# Nanobody swaps against bacterial glycine–tRNA ligase

Target, glycine–tRNA ligase: MTVAVLPLVKKDGIAEVAKELELSLREEFTTFFDLSGAIGRRYRRMDEIGTPYCITVDYQSLDDRTVTLRYRDSMEQVRIGMDEIVSAIKEANKNYKRVEK

Starting nanobody, numbered sequentially along the chain: DVQLVESGGGLVQAGGSLRLSCAASGFTYDDYTEYWGRQAPGKGREWVSGIIARTGFTAYASSVKGRFTISRDNAKNTLYLQMNNLKPEDTALYYCVKQRALTEDSDEDEPPPAYWGQGTQVTVSS

In silico complex, binder last:
């Protein structure tokens, strides 16, 4: 499954943290890394190409090592610890209904 | 006037249980992400558990999975953390956070506002 990793901004160490996170996630998932434009436009772009999960790294990530995990299908978000991203996505994938037709 | 007030902390022996509450008031929207974090003395902040208020979806740090349960009473606008089988390493200041969700209209330079409680101390003796 594909996971987008989106630093909120290019500055203050955020893009660097996001890149390190994206590289670690590539061991488990196909990833996109996207810095282009406002965060909301990036969400729309990922939704349009069918990316099921977006991870957003922001200033709060620097404070408490958390990220926002956004689900494309529901457009819902949850804030989770960086160390729990892989397990959270794997759990979501197990619950994802697939219809063969 | 927004406010988050934690309660339910205290001293408990290892193996014991506590239930934390985070009462929220003054919030005008329902599209917040909510979570519990903790901070042990001399250590950084650690995410513990999160919930999506609208759907009730829950997530847990691996260190507490199976022992802690997050829940919410929407009528009281109160977030809970049931902590069972407590261990000395669970000793920390526990705090709740509510944060507005990012949307397709979100500005890149303005992070969504987040609100923090003052925290409630949990101390687990061996």
């Amino acid at each position: 499954m594909t996971v987008a990793v989106l630093p909120l901004v290019k500055k203050d160490g955020i893009a660097e943290v996001a890149k390190e996170l994206e590289l670690s996630l590539r061991e488990e998932f196909t990833t996109f890394f996207d810095l282009s434009g406002a965060i909301g436009r990036r969400y729309r772009r990922m939704d349009e190409i069918g990316t099921p999960y977006c991870i957003t790294v922001d200033y709060q990530s620097l404070d408490d090592r958390t990220v926002t995990l956004r689900y494309r299908d529901s457009m819902e978000q949850v804030r989770i610890g960086m160390d729990e991203i892989v397990s959270a996505i794997k759990e979501a994938n197990k619950n994802y209904k697939r219809v063969e037709k | 006037d927004v406010q988050l007030v934690e309660s339910g902390g205290g001293l408990v022996q290892a193996g014991g249980s506590l239930r934390l509450s985070c009462a929220a008031s003054g919030f005008t929207y329902d599209d917040y992400t909510e979570y519990w974090g903790r901070q042990a003395p001399g250590k950084g902040r650690e995410w513990v558990s999160g919930i999506i208020a609208r759907t009730g979806f829950t997530a847990y740090a691996s260190s507490v999975k199976g022992r802690f349960t997050i829940s919410r009473d929407n009528a009281k606008n109160t977030l809970y953390l049931q902590m069972n089988n407590l261990k000395p390493e669970d000793t920390a200041l526990y705090y709740c956070v509510k944060q507005r969700a990012l949307t397709e209209d979100s500005d890149e330079d303005e992070p969504p506002p987040a609100y923090w409680g003052q925290g409630t101390q949990v101390t687990v003796s061996s």

All structures and binding effects here are computed predictions, not measurements.

## Aspartate 109 to asparagine, alanine 114 to glycine

In the starting binder, our template, CDR3 residues Asp109 and Ala114 only graze target Val9 and Gln60, respectively. Is this mutant predicted to bind more tightly?

Yes, and it becomes the template. Asn109 hydrogen-bonds to the target backbone at Leu8, Gly37 and Ile39 and packs against Leu8 and Ala38; Gly114 makes no steady contact. An amide can donate hydrogen bonds where a carboxylate cannot, which may explain the gain.

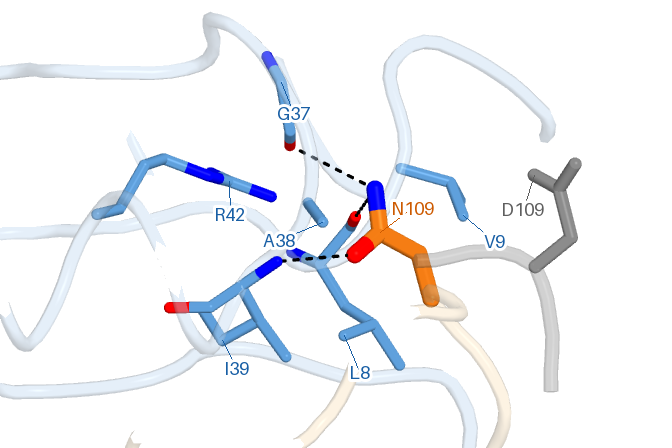
Aspartate 109 to asparagine near target Leu8, Gly37 and Ile39, with old side chains gray, new ones orange and target residues blue. Here and below, any dashes link polar atoms that lie close in one sampled model; the description keeps to bonds found in a majority of the models.

## Tyrosine 35 to phenylalanine, threonine 103 to methionine, glutamate 104 to aspartate, glutamate 108 to methionine

Binder Tyr35 hydrogen-bonds to target Gln60, and Glu104 salt-bridges target Arg70; the others make little contact. Do these swaps weaken predicted binding?

Yes, greatly. No reliable pose emerges, so blaming the missing hydroxyl or shortened acid is guesswork.

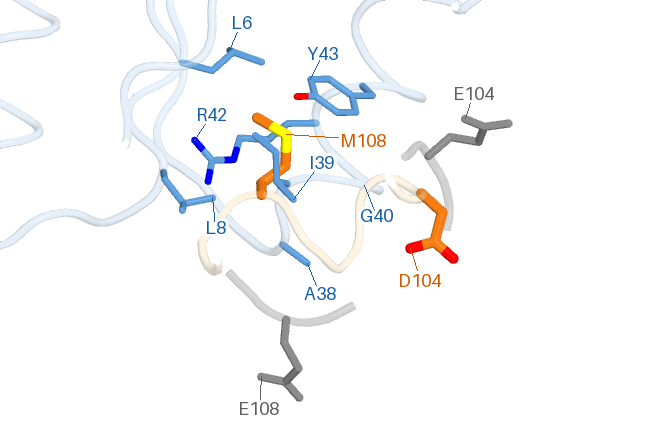
Glutamate 104 to aspartate and glutamate 108 to methionine, overlaid on the template's pose near target Ile39, Gly40 and Tyr43.

## Threonine 33 to aspartate, threonine 55 to isoleucine, aspartate 107 to phenylalanine, proline 111 to leucine

Binder Thr33 hydrogen-bonds to target Arg79's backbone; the rest brush the surface. Is the predicted effect on affinity positive, negative or null?

Negative. Ile55 packs against target Tyr71 and Glu76, but Asp33 loses the backbone bond, and binder Gln99 loses its bonds to target Gln60 and Arg79. Those losses probably outweigh the packing.

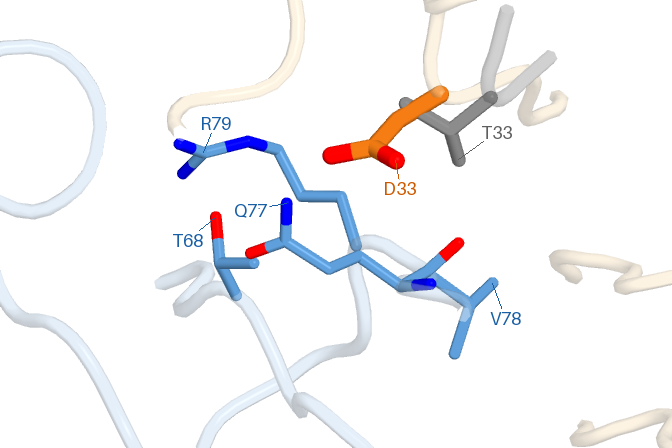
Threonine 33 to aspartate near target Gln77, Val78 and Arg79.

## Threonine 33 to alanine, threonine 55 to valine

Binder Thr33 bonds to target Arg79, while Thr55 skims target Glu76. Any predicted penalty from removing both hydroxyls?

Yes, a penalty. Val55 reaches target Val99, but Ala33 has no steady contact, again suggesting that Thr33's hydrogen bond helps this template.

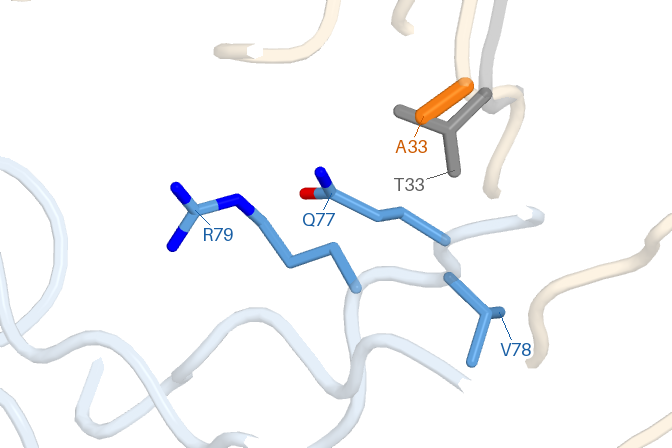
Threonine 33 to alanine near target Gln77, Val78 and Arg79.

## Alanine 101 to valine, aspartate 107 to glutamate, proline 111 to phenylalanine, glycine 114 to threonine

Binder Ala101 rests on target Gln77 and Pro111 grazes target Leu8 and Tyr59; the others touch little or nothing. Would the modelled grip loosen?

No, it tightens, and this mutant becomes the template. Val101 keeps the Gln77 contact, while Phe111 packs against target Asp58 and Gln60. The ring's broad face is a plausible contributor, though not tested alone.

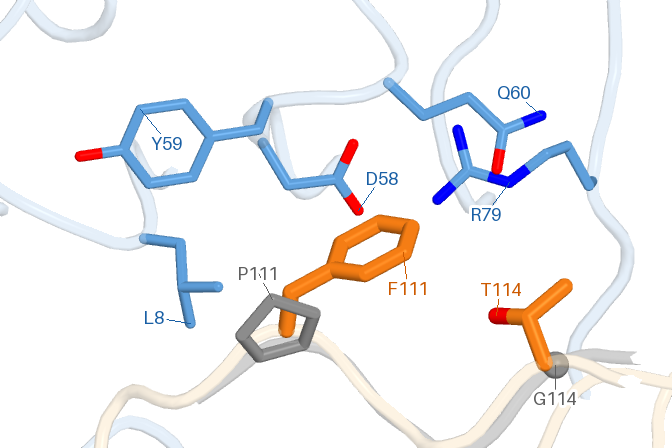
Proline 111 to phenylalanine and glycine 114 to threonine near target Asp58, Tyr59 and Gln60.

## Aspartate 105 to asparagine, asparagine 109 to tyrosine

Binder Asp105 brushes target Gly40 and Arg44, while Asn109 holds the target backbone. What would you expect for binding strength?

It is predicted to fall. Asn105 stays peripheral, Tyr109 loses the backbone bonds, and binder Phe111 leaves target Asp58 and Gln60. The bulky ring probably cannot fit where the amide does.

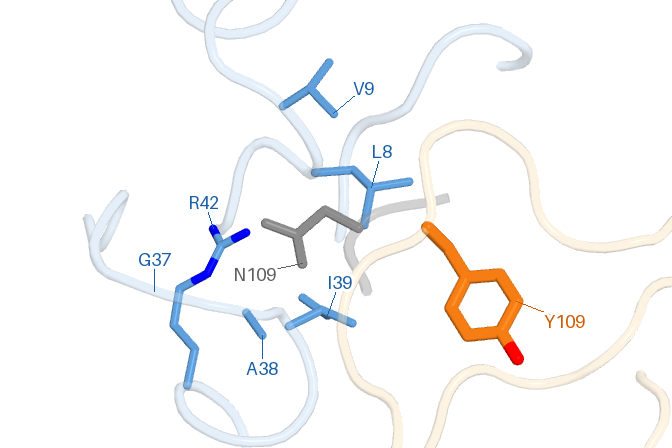
Asparagine 109 to tyrosine near target Leu8, Gly37 and Ile39.

## Isoleucine 52 to serine, arginine 54 to serine

In CDR2, Ile52 packs against target Tyr71 and Glu76 through Val78, and Arg54 salt-bridges Glu76. Does this mutant bind more tightly in the model?

No, predicted binding is essentially unchanged, and the template stays. Both serines hydrogen-bond to target Glu76, apparently offsetting the lost packing and charge pair.

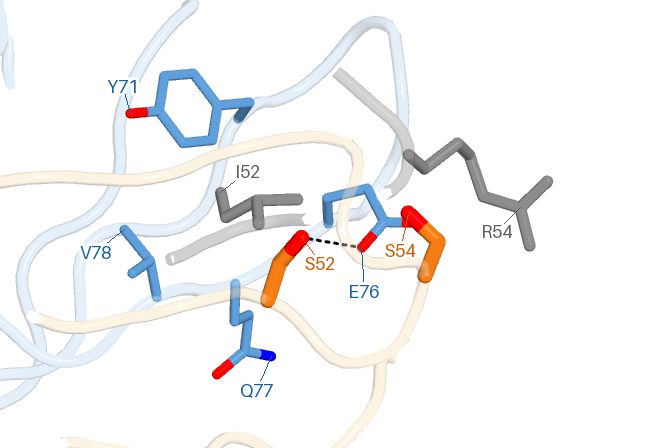
Isoleucine 52 and arginine 54 to serine near target Tyr71, Glu76 and Val78.

## Glycine 50 to arginine, phenylalanine 57 to tryptophan, serine 106 to isoleucine, glutamate 110 to proline

Binder Phe57 packs against target Val78 and Ala88, and Ser106 bonds backbone to backbone with target Gly40. Gly50 and Glu110 make glancing contact. Is a weaker binder predicted?

Yes, far weaker, with no trustworthy pose. Arginine may crowd glycine's space beside target Val78 and Arg79, but no contacts confirm this.

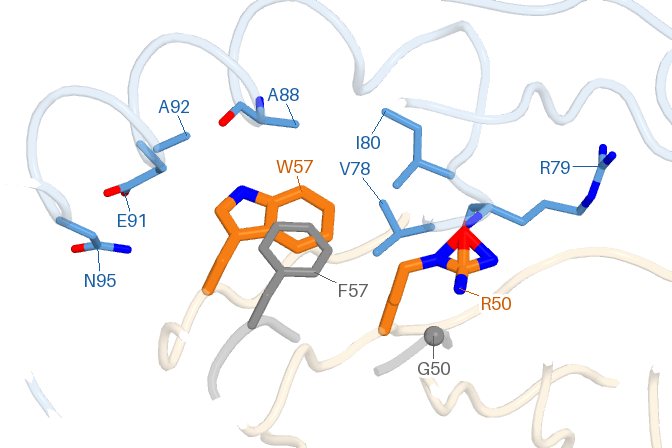
Phenylalanine 57 to tryptophan and glycine 50 to arginine near target Val78, Arg79 and Ala88.

## Isoleucine 51 to phenylalanine, serine 106 to tryptophan, glutamate 108 to glycine, phenylalanine 111 to tyrosine

Binder Ser106 bonds to target Gly40, Phe111 covers target Asp58 and Gln60, and the others are marginal. How would you rate the effect on predicted affinity?

Negative, most likely. Tyr111 gains a hydrogen bond to target Asp63, and Trp106 packs against target Leu8 and Ile39, but the Gly40 bond disappears. Binder Leu102 also loses target Leu8, so the added bulk may displace the loop.

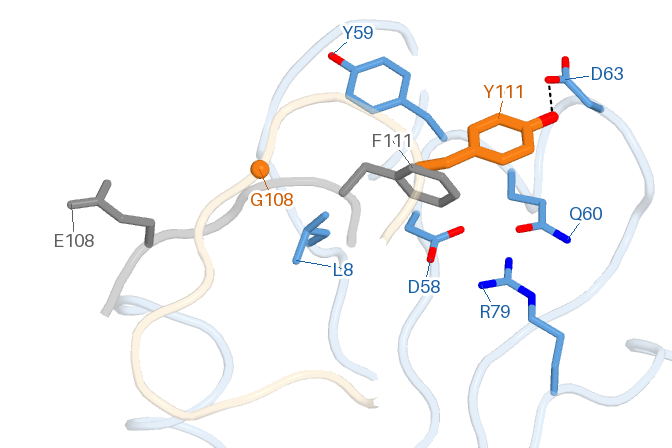
Phenylalanine 111 to tyrosine and glutamate 108 to glycine near target Asp58, Gln60 and Asp63.

## Isoleucine 52 to serine, glycine 56 to lysine, phenylalanine 57 to isoleucine, serine 106 to threonine

Binder Ile52 and Phe57 share target Val78, Gly56 has no steady partner, and Ser106 bonds to target Gly40. Is there a computed binding penalty?

None; it's a bonus, and this mutant becomes the template. Ser52 hydrogen-bonds to target Glu76, Lys56 packs against it, and Ile57 covers target Tyr71, Glu76 and Val78. Thr106 keeps the Gly40 bond and adds packing on target Ile39. Ser52 brought no net gain earlier, so its companions probably matter.

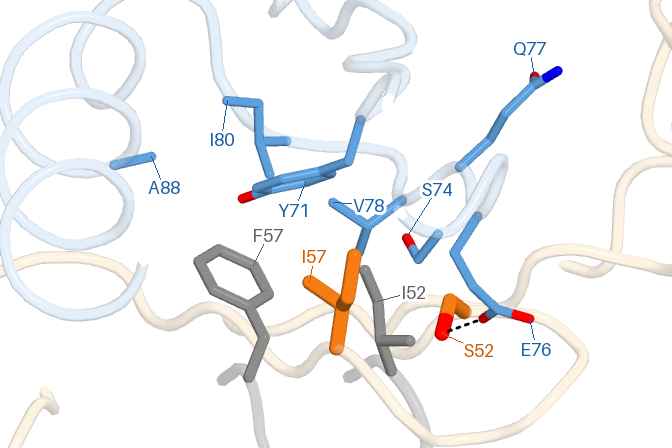
Phenylalanine 57 to isoleucine and isoleucine 52 to serine near target Tyr71, Glu76 and Val78.

## Threonine 33 to serine, tyrosine 35 to serine, serine 52 to histidine, glutamate 104 to glutamine

Binder Tyr35 bonds to target Gln60 and Asp64, Ser52 to Glu76, and Glu104 to Arg70; Thr33 is now marginal. Would this mutant lose grip?

Yes, its predicted grip loosens. Ser35 and His52 lose their hydrogen bonds, and Gln104 holds target Arg70 with a hydrogen bond instead of a salt bridge. Each loss could contribute.

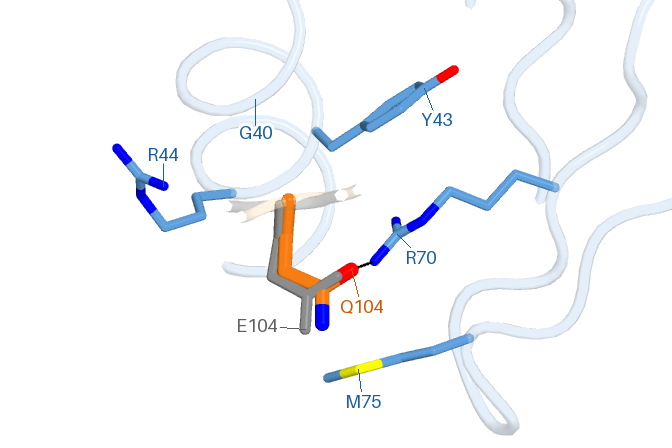
Glutamate 104 to glutamine near target Arg44, Arg70 and Met75.

## Serine 52 to histidine, glutamine 99 to tyrosine, leucine 102 to aspartate, phenylalanine 111 to serine

Binder Ser52 and Gln99 bond to target Glu76 and Arg79, respectively. Leu102 packs against target Leu8 and Ile39, and Phe111 against Asp58 through Gln60. What should happen to binding?

It is predicted to weaken sharply. Tyr99 adds a bond to target Asp58, but His52 loses Glu76, Asp102 loses Leu8, and Ser111 keeps only faint contact. Stripping hydrophobic packing while placing a charge against target Ile39 is probably costly.

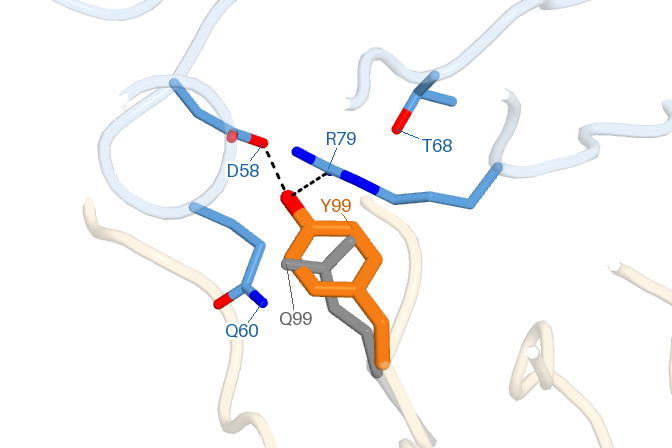
Glutamine 99 to tyrosine near target Asp58, Gln60 and Arg79.

## Arginine 54 to histidine, isoleucine 57 to leucine, glutamine 99 to aspartate, phenylalanine 111 to arginine

Binder Arg54 contacts target Glu76, Ile57 reaches Val78, Gln99 bonds to Arg79, and Phe111 spans Asp58 through Gln60. Is tighter binding predicted?

No, it is weaker. His54 keeps its contacts and Asp99 salt-bridges target Arg79, but Leu57 loses Val78 and Arg111 packs only against target Tyr59. The charge pair apparently cannot repay the lost packing.

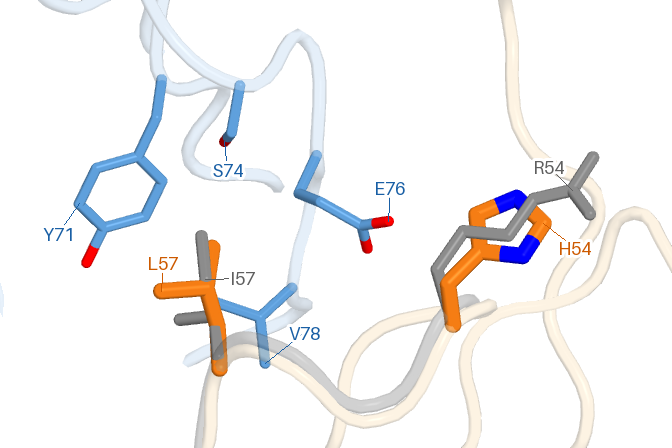
Isoleucine 57 to leucine and arginine 54 to histidine near target Tyr71, Glu76 and Val78.

## Isoleucine 51 to alanine, serine 52 to asparagine

Binder Ile51 skims target Val78, and Ser52 bonds to target Glu76. Does this pair make a weaker binder?

Yes, by prediction. Asn52 bonds to target Gln77's backbone instead, and binder Arg54 and Lys56 lose contacts with Glu76. Serine seems better sized here, though Ala51 may also unsettle the loop.

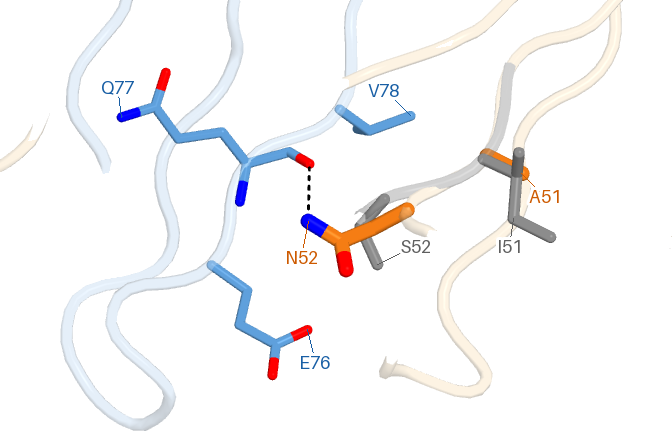
Serine 52 to asparagine and isoleucine 51 to alanine near target Glu76, Gln77 and Val78.

## Isoleucine 57 to glycine, asparagine 109 to aspartate

Binder Ile57 covers target Tyr71, Glu76 and Val78, while Asn109 grips the target backbone. Is the computed effect on affinity positive, negative or null?

Negative. Both replacements lose nearly all contact, and binder Phe111 again leaves target Asp58 and Gln60, hinting that Asn109 helps position it.

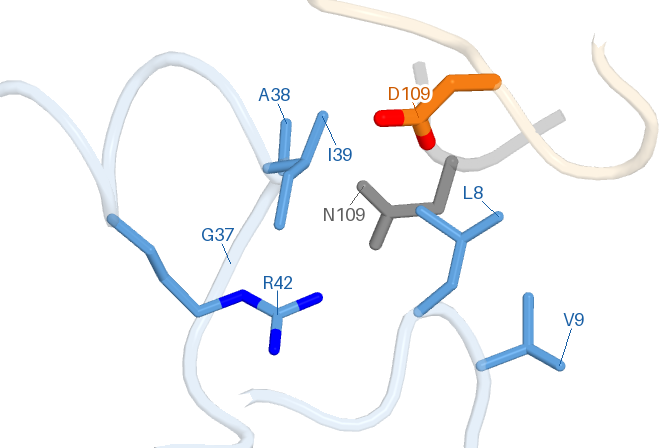
Asparagine 109 to aspartate near target Leu8, Gly37 and Ile39.

## Threonine 33 to leucine, glutamate 104 to alanine, asparagine 109 to aspartate, phenylalanine 111 to proline

Binder Thr33 is marginal, whereas Glu104, Asn109 and Phe111 engage target Arg70, the backbone around Gly37, and Asp58 through Gln60, respectively. Any predicted penalty?

Yes. Leu33 gains packing on target Thr68 and Gln77, but Ala104 loses the salt bridge, Asp109 bonds only to target Ile39, and Pro111 retains only target Tyr59. These CDR3 losses probably dominate.

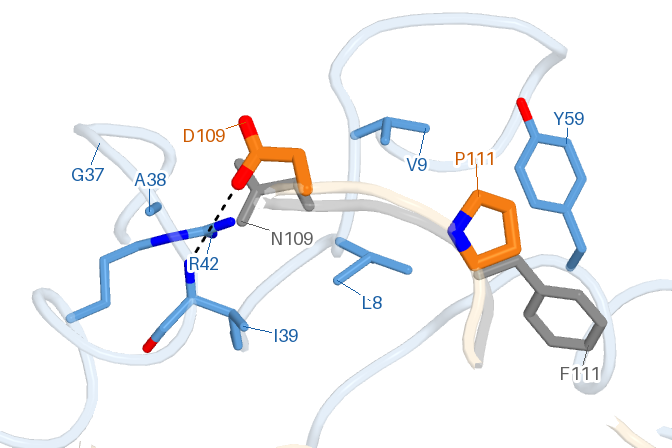
Asparagine 109 to aspartate and phenylalanine 111 to proline near target Gly37, Ile39 and Tyr59.

## What this target wants

The best design is the template that introduced Lys56 and Ile57, with a confident modelled interface and far better predicted binding than the start.

Its sequence: DVQLVESGGGLVQAGGSLRLSCAASGFTYDDYTEYWGRQAPGKGREWVSGISARTKITAYASSVKGRFTISRDNAKNTLYLQMNNLKPEDTALYYCVKQRVLTEDTEENEFPPTYWGQGTQVTVSS

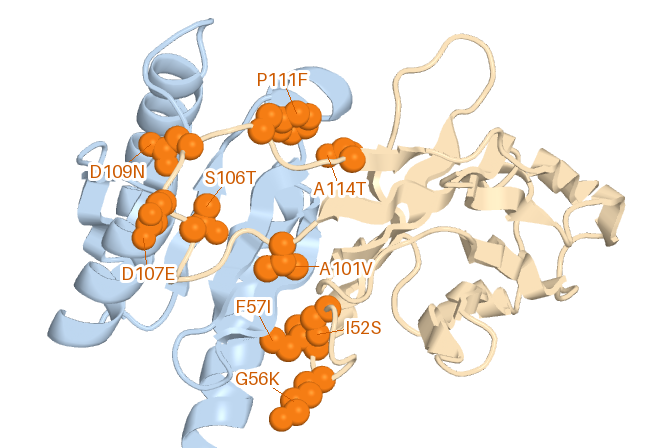
The final complex, with target pale blue, binder pale orange and side chains differing from the start as orange spheres.

Because swaps came in groups, individual credit is uncertain. In CDR3, the predictions favor an amide at 109 for the target's backbone, phenylalanine at 111 over target Asp58 through Gln60, and an acid at 104 for target Arg70. Leu102 and Thr106 supply compact packing on target Ile39, and Gln99 bonds to target Arg79.

In CDR2, they favor a small hydroxyl at 52 for target Glu76, with Lys56 alongside and isoleucine at 57 reaching target Val78. Binder Tyr35 bonds to target Gln60 and Asp64, while framework Trp47, never varied, lies along target Arg79 through Gly81.

The predictions discourage larger residues at binder position 52, tryptophan at 106, a charge at 102, aspartate or tyrosine at 109, and giving up established packing for a new polar contact.